The target is an antibiotic biosynthesis monooxygenase from Flavobacteriales.

Target sequence: MLDALIVRVVRLTFSPDKVAAFDALYGRFESRIQAQPGCRMVRAMKVSDHPCQRATLSFWETQEDLDTYRKSALFAEVWPAAKALFAAPPEAQSYELNGDVPGAIFGA

Starting nanobody, numbered sequentially along its chain: QVQLVESGGSLVQPGGSLRLSCAASGRTFSDYDMGWFRQAPGKEREFVAAIDAFRGSTNYADSAKGRFTLSRDNTKNTVYLQMNSLKPDDTAVYYCAADLFLDKNRRSGNWDYWGQGTQVTVSS

Predicted structure:
């Protein structure tokens, strides 16, 4: 069991003609993001009743791991490509998880 | 990697104006959100202004609104902070900062890249 995880939610808004391009972009990068040191999980999510909105949910063992990813060559490739598709400014928040996450969430 | 070099800091009288510049080198400048922070002696570094890479939206600290204007020139890889109506309380080292993704915590000092700082002194 991990003592504390960092949970990060990024909220994204697209025009109707660009949301499928984001889904394709994310699909090309998900496994590489998942492979980053300290990344326990990353998933894209649709937003209920908002078909042109997406969120990404990710779990990081430490804040340092998340910060390292954000400075990585991978992030510098992924983020500008995603940003070119946005219809509104992105929003993000990180949380320190209160308590452990059951291992079943990470495929255990 | 992005390297940031500030310039334009000097001594000015109260009510005067200065323009600070931050030249960026390295990776594609136009992908970066840019900001200015400042730190007075004995104080913590504080947010001054930011301009995003998305559509050039600006955000200012309350102390800067109406007096400071932040702009960017992507052809010169440079951001500018025009500071008017300067007060003694504006005396500080001003730091340029860059980040690929400016989120709701942009007022924190948790930015990826920082310049060395340029001294602004407002004194009669």
């Amino acid at each position: 069991m991990l003592d504390a995880l960092i949970v990060r939610v990024v909220r994204l808004t697209f025009s109707p003609d660009k949301v499928a391009a984001f889904d394709a972009l994310y699909g090309r990068f998900e496994s590489r993001i998942q492979a980053q040191p300290g990344c326990r999980m990353v998933r894209a999510m649709k937003v209920s009743d908002h078909p042109c909105q997406r969120a990404t949910l990710s779990f990081w063992e430490t804040q340092e791991d998340l910060d390292t990813y954000r400075k990585s060559a991978l992030f510098a490739e992924v983020w500008p490509a995603a940003k070119a598709l946005f219809a509104a400014p992105p929003e993000a928040q990180s949380y320190e998880l209160n308590g452990d996450v059951p291992g079943a969430i990470f495929g255990a | 990697q992005v390297q940031l070099v500030e310039s334009g800091g000097s001594l000015v009288q109260p009510g005067g104006s200065l323009r600070l510049s931050c030249a960026a080198s390295g990776r594609t400048f136009s992908d970066y959100d840019m900001g200015w922070f400042r730190q007075a002696p004995g104080k913590e570094r504080e947010f001054v202004a930011a301009i995003d890479a998305f559509r050039g939206s600006t955000n200012y600290a309350d102390s800067a609104k109406g007096r400071f204007t932040l702009s960017r020139d992507n052809t010169k890889n440079t951001v500018y902070l025009q500071m008017n109506s300067l007060k003694p309380d504006d005396t500080a080292v001003y730091y340029c900062a860059a980040d690929l993704f400016l989120d709701k915590n942009r007022r924190s000092g948790n930015w990826d890249y920082w310049g060395q700082g340029t001294q602004v002194t407002v004194s009669s």

Every structure and binding effect described here is computed rather than measured.

What does changing the nanobody's phenylalanine 101 to glutamate do to affinity? It lowers it, by prediction. Phe101, in CDR3, rests against the target's Val10, Arg70, Phe75, Trp79, Pro90 and Ala92, whereas the glutamate variant cannot be placed reliably. Losing a ring from such greasy surroundings may be the cost. The starting design remains the template, the best so far, on which each step builds.

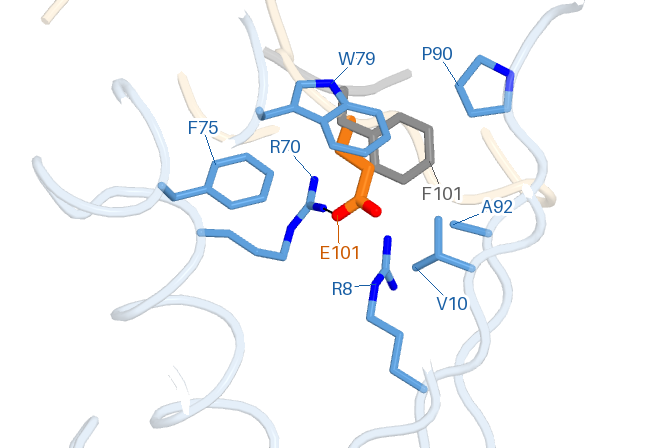
Phenylalanine 101 to glutamate near the target's Arg8, Arg70, Phe75 and Trp79, with the old side chain gray, the new one orange and target residues blue. Dashes in these pictures mark polar contacts in a single prediction; some don't hold up in repeat predictions, and the text doesn't count them.

Does swapping aspartate 31 to glutamate, phenylalanine 54 to serine and leucine 100 to isoleucine impair binding? Yes, predicted binding suffers. In the template, Asp31 of CDR1 meets the target's Pro80 and Lys83, Phe54 of CDR2 covers its loop from Phe86 to Pro89, and Leu100 lies on its Phe75 and Ala76. The variant has no trustworthy position, and no single swap can be blamed.

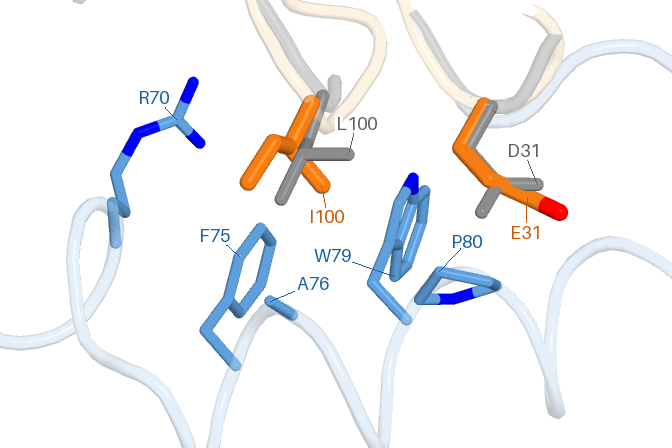
Leucine 100 to isoleucine and aspartate 31 to glutamate, laid onto the earlier pose, near the target's Phe75, Ala76 and Pro80.

With alanine 53 to tyrosine, phenylalanine 101 to glutamate and aspartate 103 to glycine, does the nanobody hold on more tightly? Seemingly not; its modelled grip loosens. Ala53 only grazes the target's Lys83, but this step gives up both the Phe101 ring and the acid that pairs with the target's Arg8. What replaces them is unclear, since the complex is too uncertain to read.

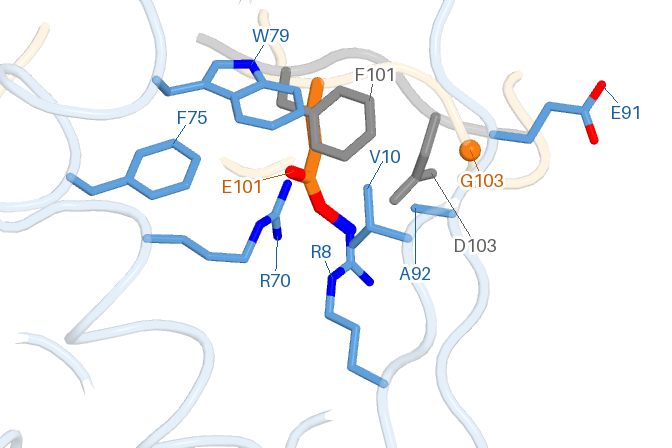
Phenylalanine 101 to glutamate and aspartate 103 to glycine near the target's Arg8, Val10, Trp79 and Ala92.

Is affinity gained or lost with phenylalanine 54 to glycine, asparagine 105 to serine and aspartate 112 to asparagine? It is predicted to be lost. Asn105 hardly reaches the target's Gln93, and Asp112 leans on its Lys71. Glycine leaves no side chain to cover the target's Phe86 loop, a plausible cost, though no dependable arrangement emerges to confirm it.

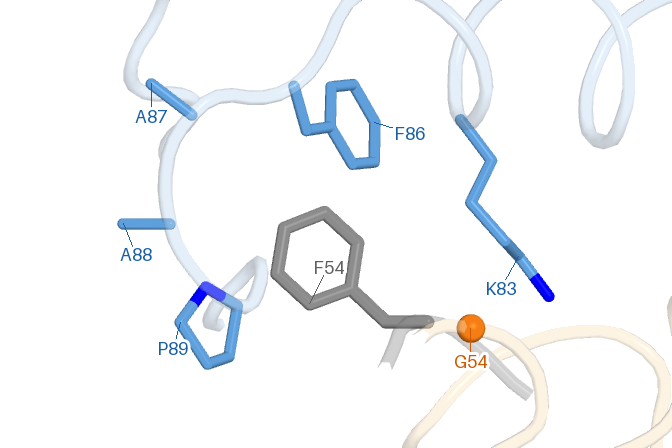
Phenylalanine 54 to glycine, laid onto the earlier pose, beside the target's Phe86, Ala87, Ala88 and Pro89.

Is the variant with phenylalanine 101 to glutamate and aspartate 112 to leucine the better binder? Yes, it is predicted better, and it becomes the template. Glu101 forms salt bridges with the target's Arg8 and Arg70 while still touching Val10, Phe75 and Trp79. Where Asp112 met only the target's Lys71, Leu112 lies along Asp67, Arg70 and Lys71. Nearby, the nanobody's Tyr113 reaches that lysine, and its Lys104 bonds backbone to backbone with the target's Ala92.

Glutamate alone was unfavorable, so context matters. Leucine may suit the carbon stretches of the helix's long side chains and remove an acid from beside Asp67, but it has not been tried alone.

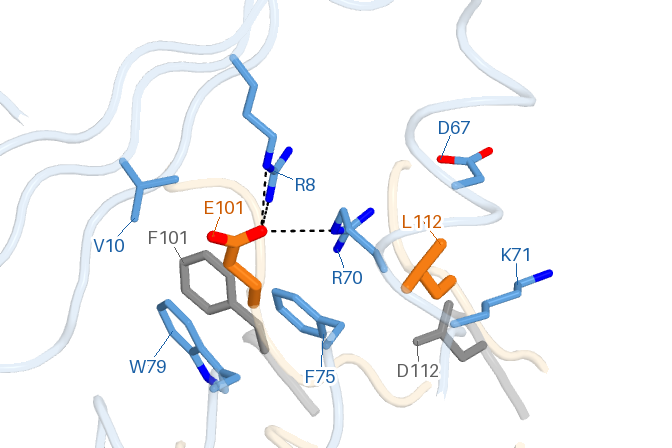
Phenylalanine 101 to glutamate and aspartate 112 to leucine with the target's Arg8, Asp67, Arg70 and Lys71.

Where does glycine 109 to serine belong: stronger binder, weaker binder or no change? Weaker, as computed. Neither residue keeps contact with the target, so the effect is probably indirect, through the shape of CDR3. The nanobody's Asn110 gains a backbone hydrogen bond with the target's Arg70, while Glu101 loses one with Arg8 and leaves Val10.

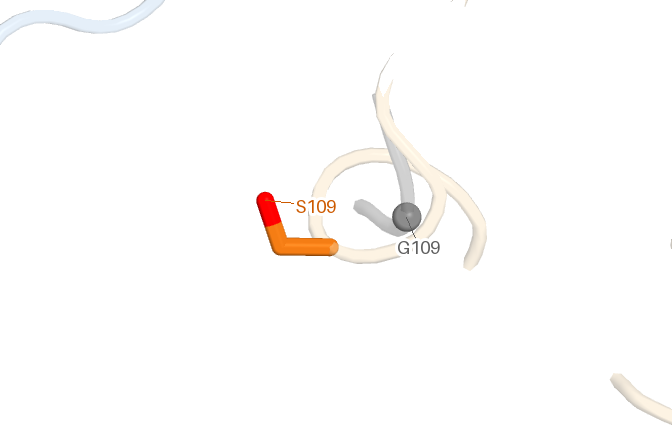
Glycine 109 to serine, the old binder laid onto the new pose, with no target residue close enough to draw.

What do aspartate 52 to serine and phenylalanine 54 to tyrosine do to affinity? They lower the predicted affinity. Asp52 brushes the target's Pro89 and Phe54 covers the loop around it, but neither replacement stays in touch. Tyrosine's hydroxyl may suit that nonpolar patch poorly, although the serine could also be responsible.

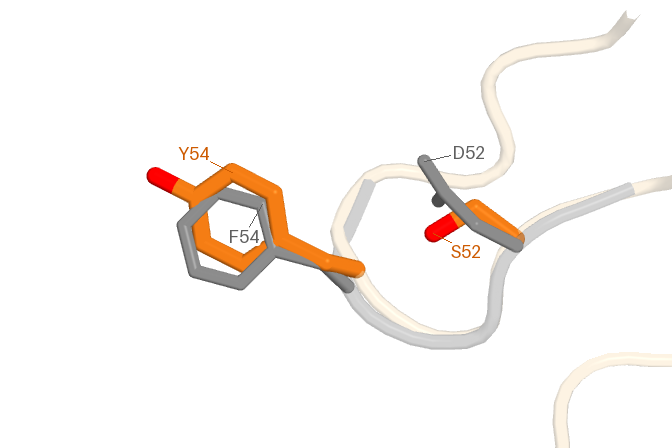
Phenylalanine 54 to tyrosine and aspartate 52 to serine, the old binder laid onto the new pose, with no target residue within drawing range.

Do leucine 100 to tyrosine and leucine 112 to proline impair binding? Yes, severely, in the prediction. These leucines sit on the target's helical surface, Leu100 at Phe75 and Leu112 at Asp67, Arg70 and Lys71. Tyrosine is bulkier and proline constrains the backbone, and either might explain why no convincing complex forms.

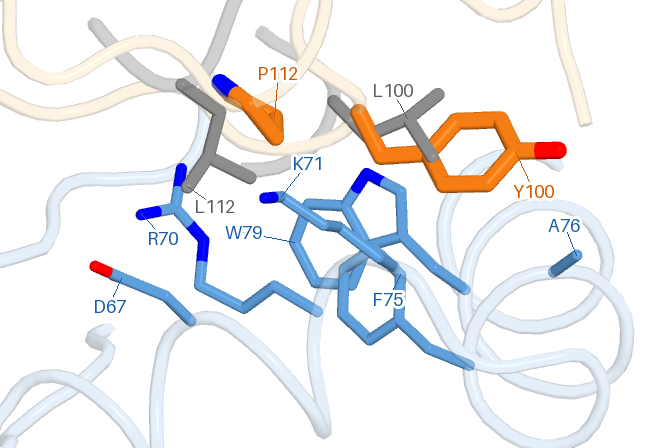
Leucine 100 to tyrosine and leucine 112 to proline near the target's Asp67, Arg70, Lys71 and Phe75.

Does phenylalanine 54 to methionine give a tighter hold? Seemingly not; the computed grip slackens. Met54 still touches the target's Phe86 and Ala88 but lets go of Ala87 and Pro89, and Glu101 loses its backbone hydrogen bond with the target's Arg8. This isolated swap suggests that a flat ring covers the loop better than a flexible chain.

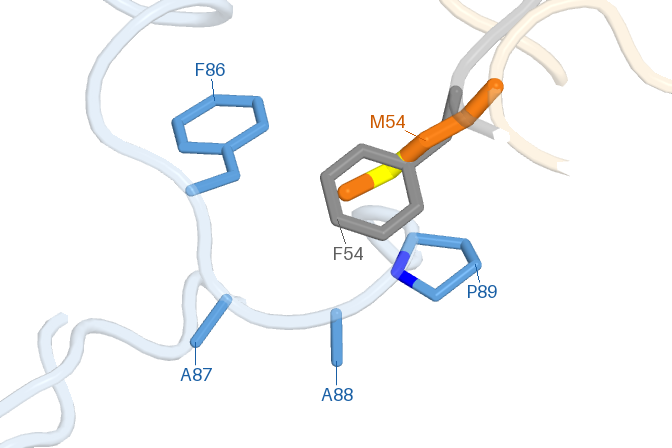
Phenylalanine 54 to methionine against the target's Phe86, Ala87, Ala88 and Pro89.

Does alanine 53 to tyrosine gain or lose affinity? It gains predicted affinity and is carried forward. Alanine scarcely reaches the target's Lys83, whereas tyrosine lies against both Lys83 and Pro90. Aromatic rings sit well on proline and on lysine's carbon chain, so this likely fills unused space. Leu100 also regains a backbone hydrogen bond with Lys83, though Glu101 slips off the target's Val10.

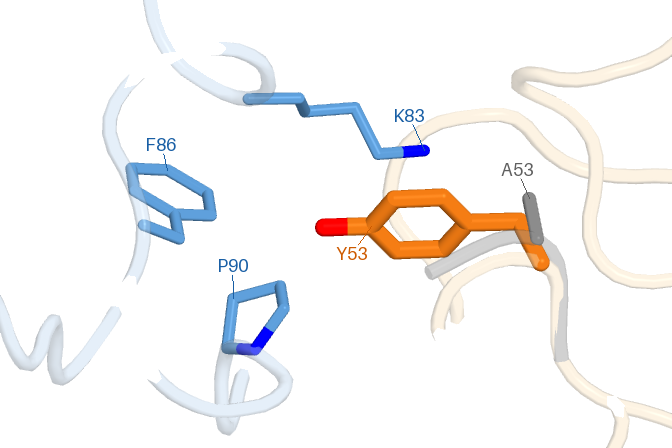
Alanine 53 to tyrosine near the target's Lys83, Phe86 and Pro90.

Do tyrosine 53 to methionine, phenylalanine 54 to isoleucine and glutamate 101 to tyrosine make a better binder? No, it is predicted far worse. The step removes both CDR2 rings from the target's Lys83 to Pro90 stretch, along with the charge that pairs with its Arg8 and Arg70. The new contacts cannot be modelled with any assurance, so the losses stay entangled.

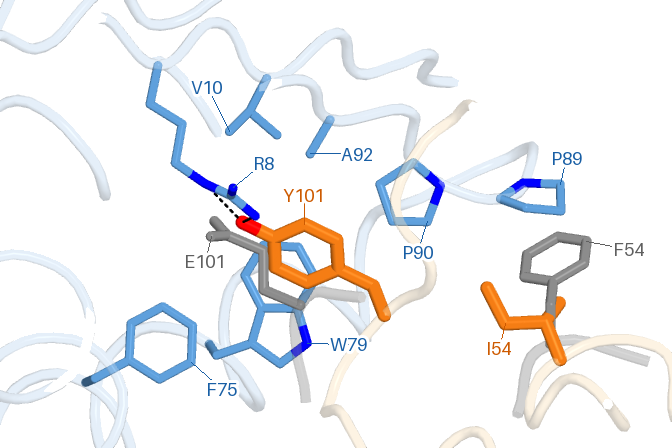
Glutamate 101 to tyrosine and phenylalanine 54 to isoleucine near the target's Arg8, Phe75, Trp79 and Pro89.

Is aspartate 103 to glycine stronger, weaker or unchanged? Much weaker, by prediction. Asp103 makes a salt bridge with the target's Arg8, while glycine merely skims Pro90. Backbone hydrogen bonds also vanish between Glu101 and the target's Arg8, and between Lys104 and its Ala92. Asn105 finds the target's Gln93, apparently too little compensation. In this version of CDR3, the aspartate seems to hold its neighbors in place.

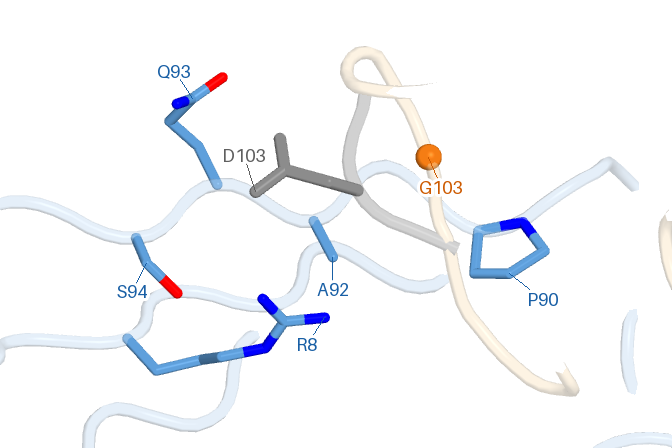
Aspartate 103 to glycine near the target's Arg8, Pro90, Ala92 and Gln93.

What happens to affinity with tyrosine 53 to serine, lysine 104 to valine and leucine 112 to aspartate? It is expected to fall sharply. Ser53 hydrogen bonds to the target's Lys83 but gives up the ring's packing. Val104 sheds lysine's like-charge encounter with the target's Arg11 and settles along Glu91 to Gln93. Asp112 pairs with the target's Arg70, yet sits near the negative Asp67. Several new contacts look attractive, so the lost packing and new repulsion may outweigh them.

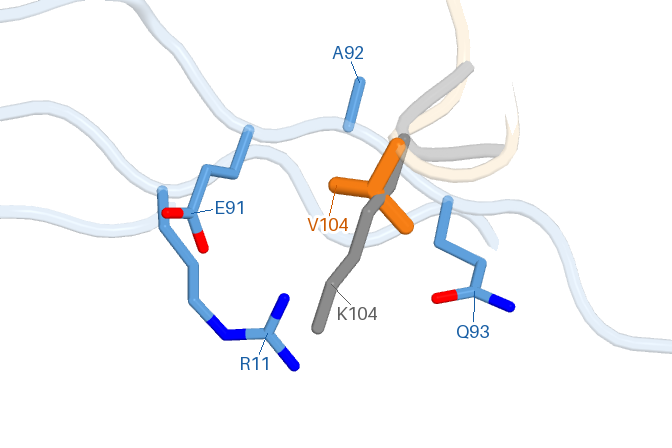
Lysine 104 to valine beside the target's Arg11, Glu91, Ala92 and Gln93.

Does pairing aspartate 103 to glycine with asparagine 110 to alanine impair binding? Yes, modelled binding drops steeply. The salt bridge from position 103 to the target's Arg8 goes again, and Glu101 loses backbone hydrogen bonds with both Arg8 and Arg70. Ala110, replacing an asparagine with no lasting contact, only grazes Arg70 and offers no rescue.

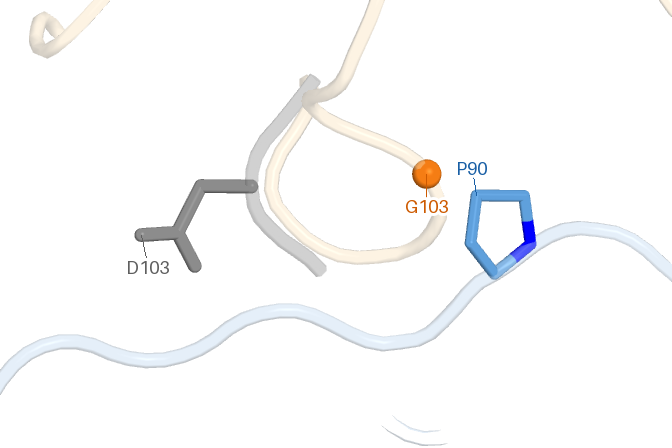
Aspartate 103 to glycine near the target's Pro90, with the old binder laid onto the new pose.

Do aspartate 103 to glycine and tryptophan 111 to tyrosine tighten the hold? Seemingly not; the predicted grip is far looser. Neither ring at 111 steadily contacts the target. Gly103 again forfeits the pairing with the target's Arg8, and Tyr53 comes off its Pro90. The glycine alone was already costly, so little can be inferred about the tyrosine.

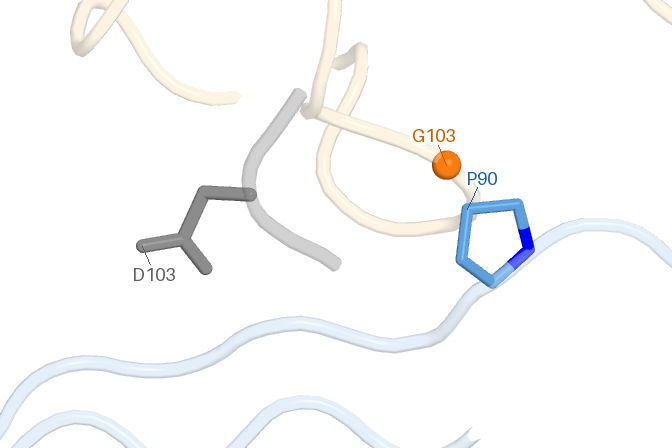
Aspartate 103 to glycine, the old binder overlaid on the new pose, with the target's Pro90.

Do serine 108 to proline and asparagine 110 to alanine gain or lose affinity? They lose a great deal, as computed. Neither original residue steadily touches the target, and afterward Ala110 just brushes its Arg70. Glu101 loses a backbone hydrogen bond with the target's Arg8, but the contacts hardly explain so large a drop. Proline may distort the loop.

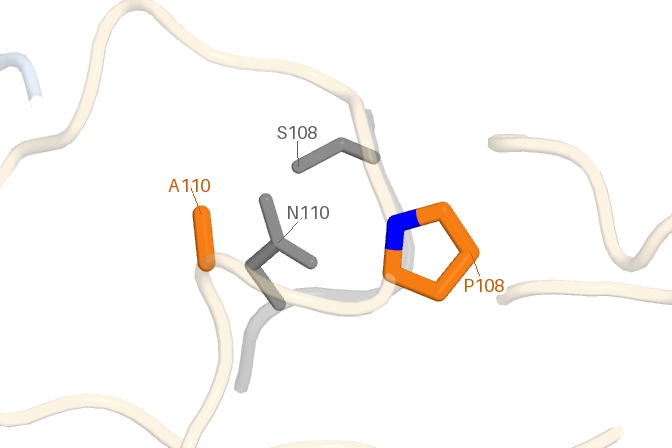
Asparagine 110 to alanine and serine 108 to proline, with no target residue near enough to draw.

Is the variant with tyrosine 53 to alanine, leucine 100 to lysine and leucine 112 to aspartate the better binder? No, it is predicted much worse, and where it would sit is uncertain. It strips the ring from the target's Lys83 and Pro90, and replaces the leucines at the target's Phe75 and Asp67 with charged residues. Lost nonpolar packing is a reasonable suspect at each site.

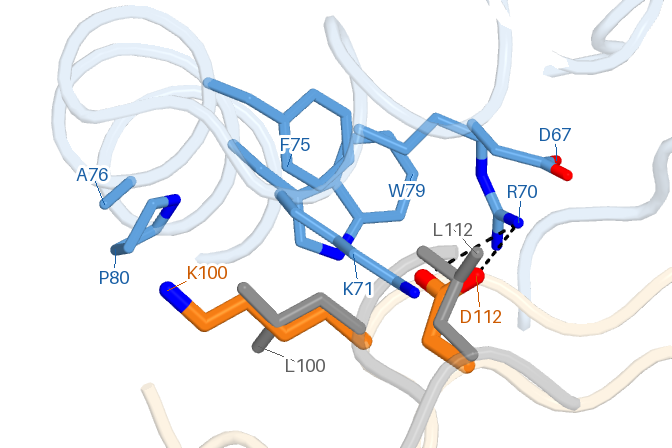
Leucine 100 to lysine and leucine 112 to aspartate near the target's Asp67, Arg70, Phe75 and Trp79.

Taken together, are leucine 102 to glycine, aspartate 103 to glycine and glycine 109 to serine stronger, weaker or unchanged? Stronger, by prediction, and all three enter the template. Leu102 only skirted the target's Arg8, Arg70 and Ala92, and both glycines now hover near its Pro90. Ser109 stays clear of the target. The Asp103 salt bridge is gone, but Asn110 now hydrogen bonds to the target's Arg8. Glu101 trades its backbone hydrogen bonds with the arginines for one with Trp79, and Leu100 reaches the target's Ala76.

The swaps at 103 and 109 were each unfavorable alone on earlier templates. Adjacent glycines may let CDR3 settle differently, but the credit belongs to the combination.

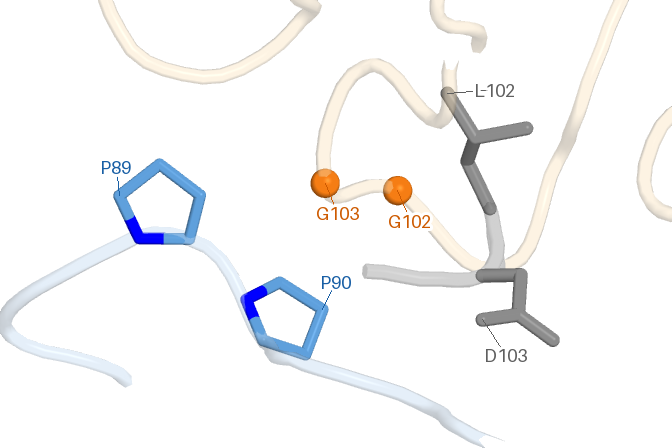
Aspartate 103 to glycine and leucine 102 to glycine near the target's Pro89 and Pro90, with the old binder laid onto the new pose.

What does tyrosine 113 to asparagine do to affinity? It lowers it greatly, in the prediction. Tyr113 rests on the target's Lys71, and with the small polar amide no credible complex is found. The ring probably matters for covering that lysine, supporting the base of CDR3, or both.

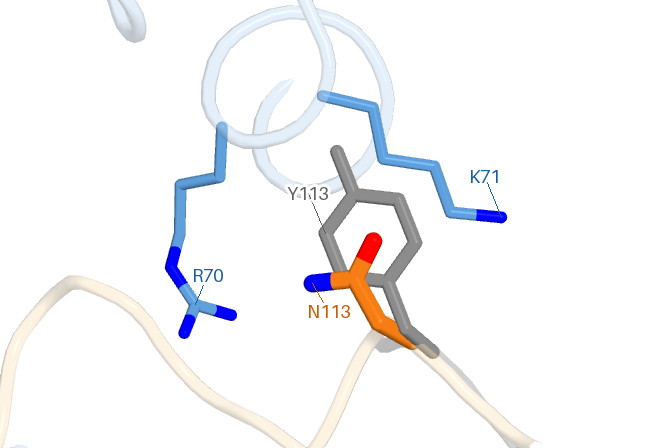
Tyrosine 113 to asparagine beside the target's Arg70 and Lys71.

The best design overall therefore carries Tyr53, Glu101, Gly102, Gly103, Ser109 and Leu112. It is predicted to bind far better than the starting nanobody, with moderate confidence in its interface.

Final sequence: QVQLVESGGSLVQPGGSLRLSCAASGRTFSDYDMGWFRQAPGKEREFVAAIDYFRGSTNYADSAKGRFTLSRDNTKNTVYLQMNSLKPDDTAVYYCAADLEGGKNRRSSNWLYWGQGTQVTVSS

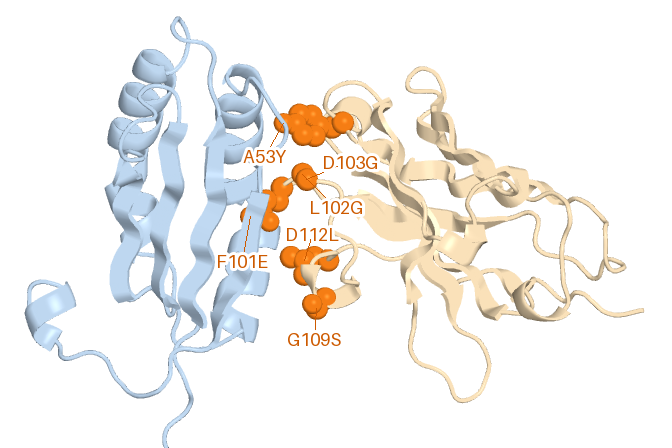
The whole final complex, with the target pale blue, the binder pale orange and side chains that differ from the start as orange spheres.

What, then, does this target want? The predictions favor aromatic rings at the nanobody's positions 53 and 54, tyrosine against the target's Lys83 and Pro90 and phenylalanine on its Ala87 to Pro89 loop. Along the target's helical surface, they favor keeping Leu100 on Phe75 and Ala76, Leu112 across Asp67, Arg70 and Lys71, and Tyr113 on Lys71. The target's Arg8 and Arg70 take acidic or hydrogen-bonding partners, here Asp99, Glu101 and Asn110, with Glu101 favorable only in designs that also have Leu112.

The predictions discourage shrinking the rings or replacing Phe54, and variants with charges or proline in place of those leucines fare poorly. They also discourage removing Asp103 without the accompanying swaps at 102 and 109. Even CDR3 residues that never touch the target are best judged in the context of the whole loop.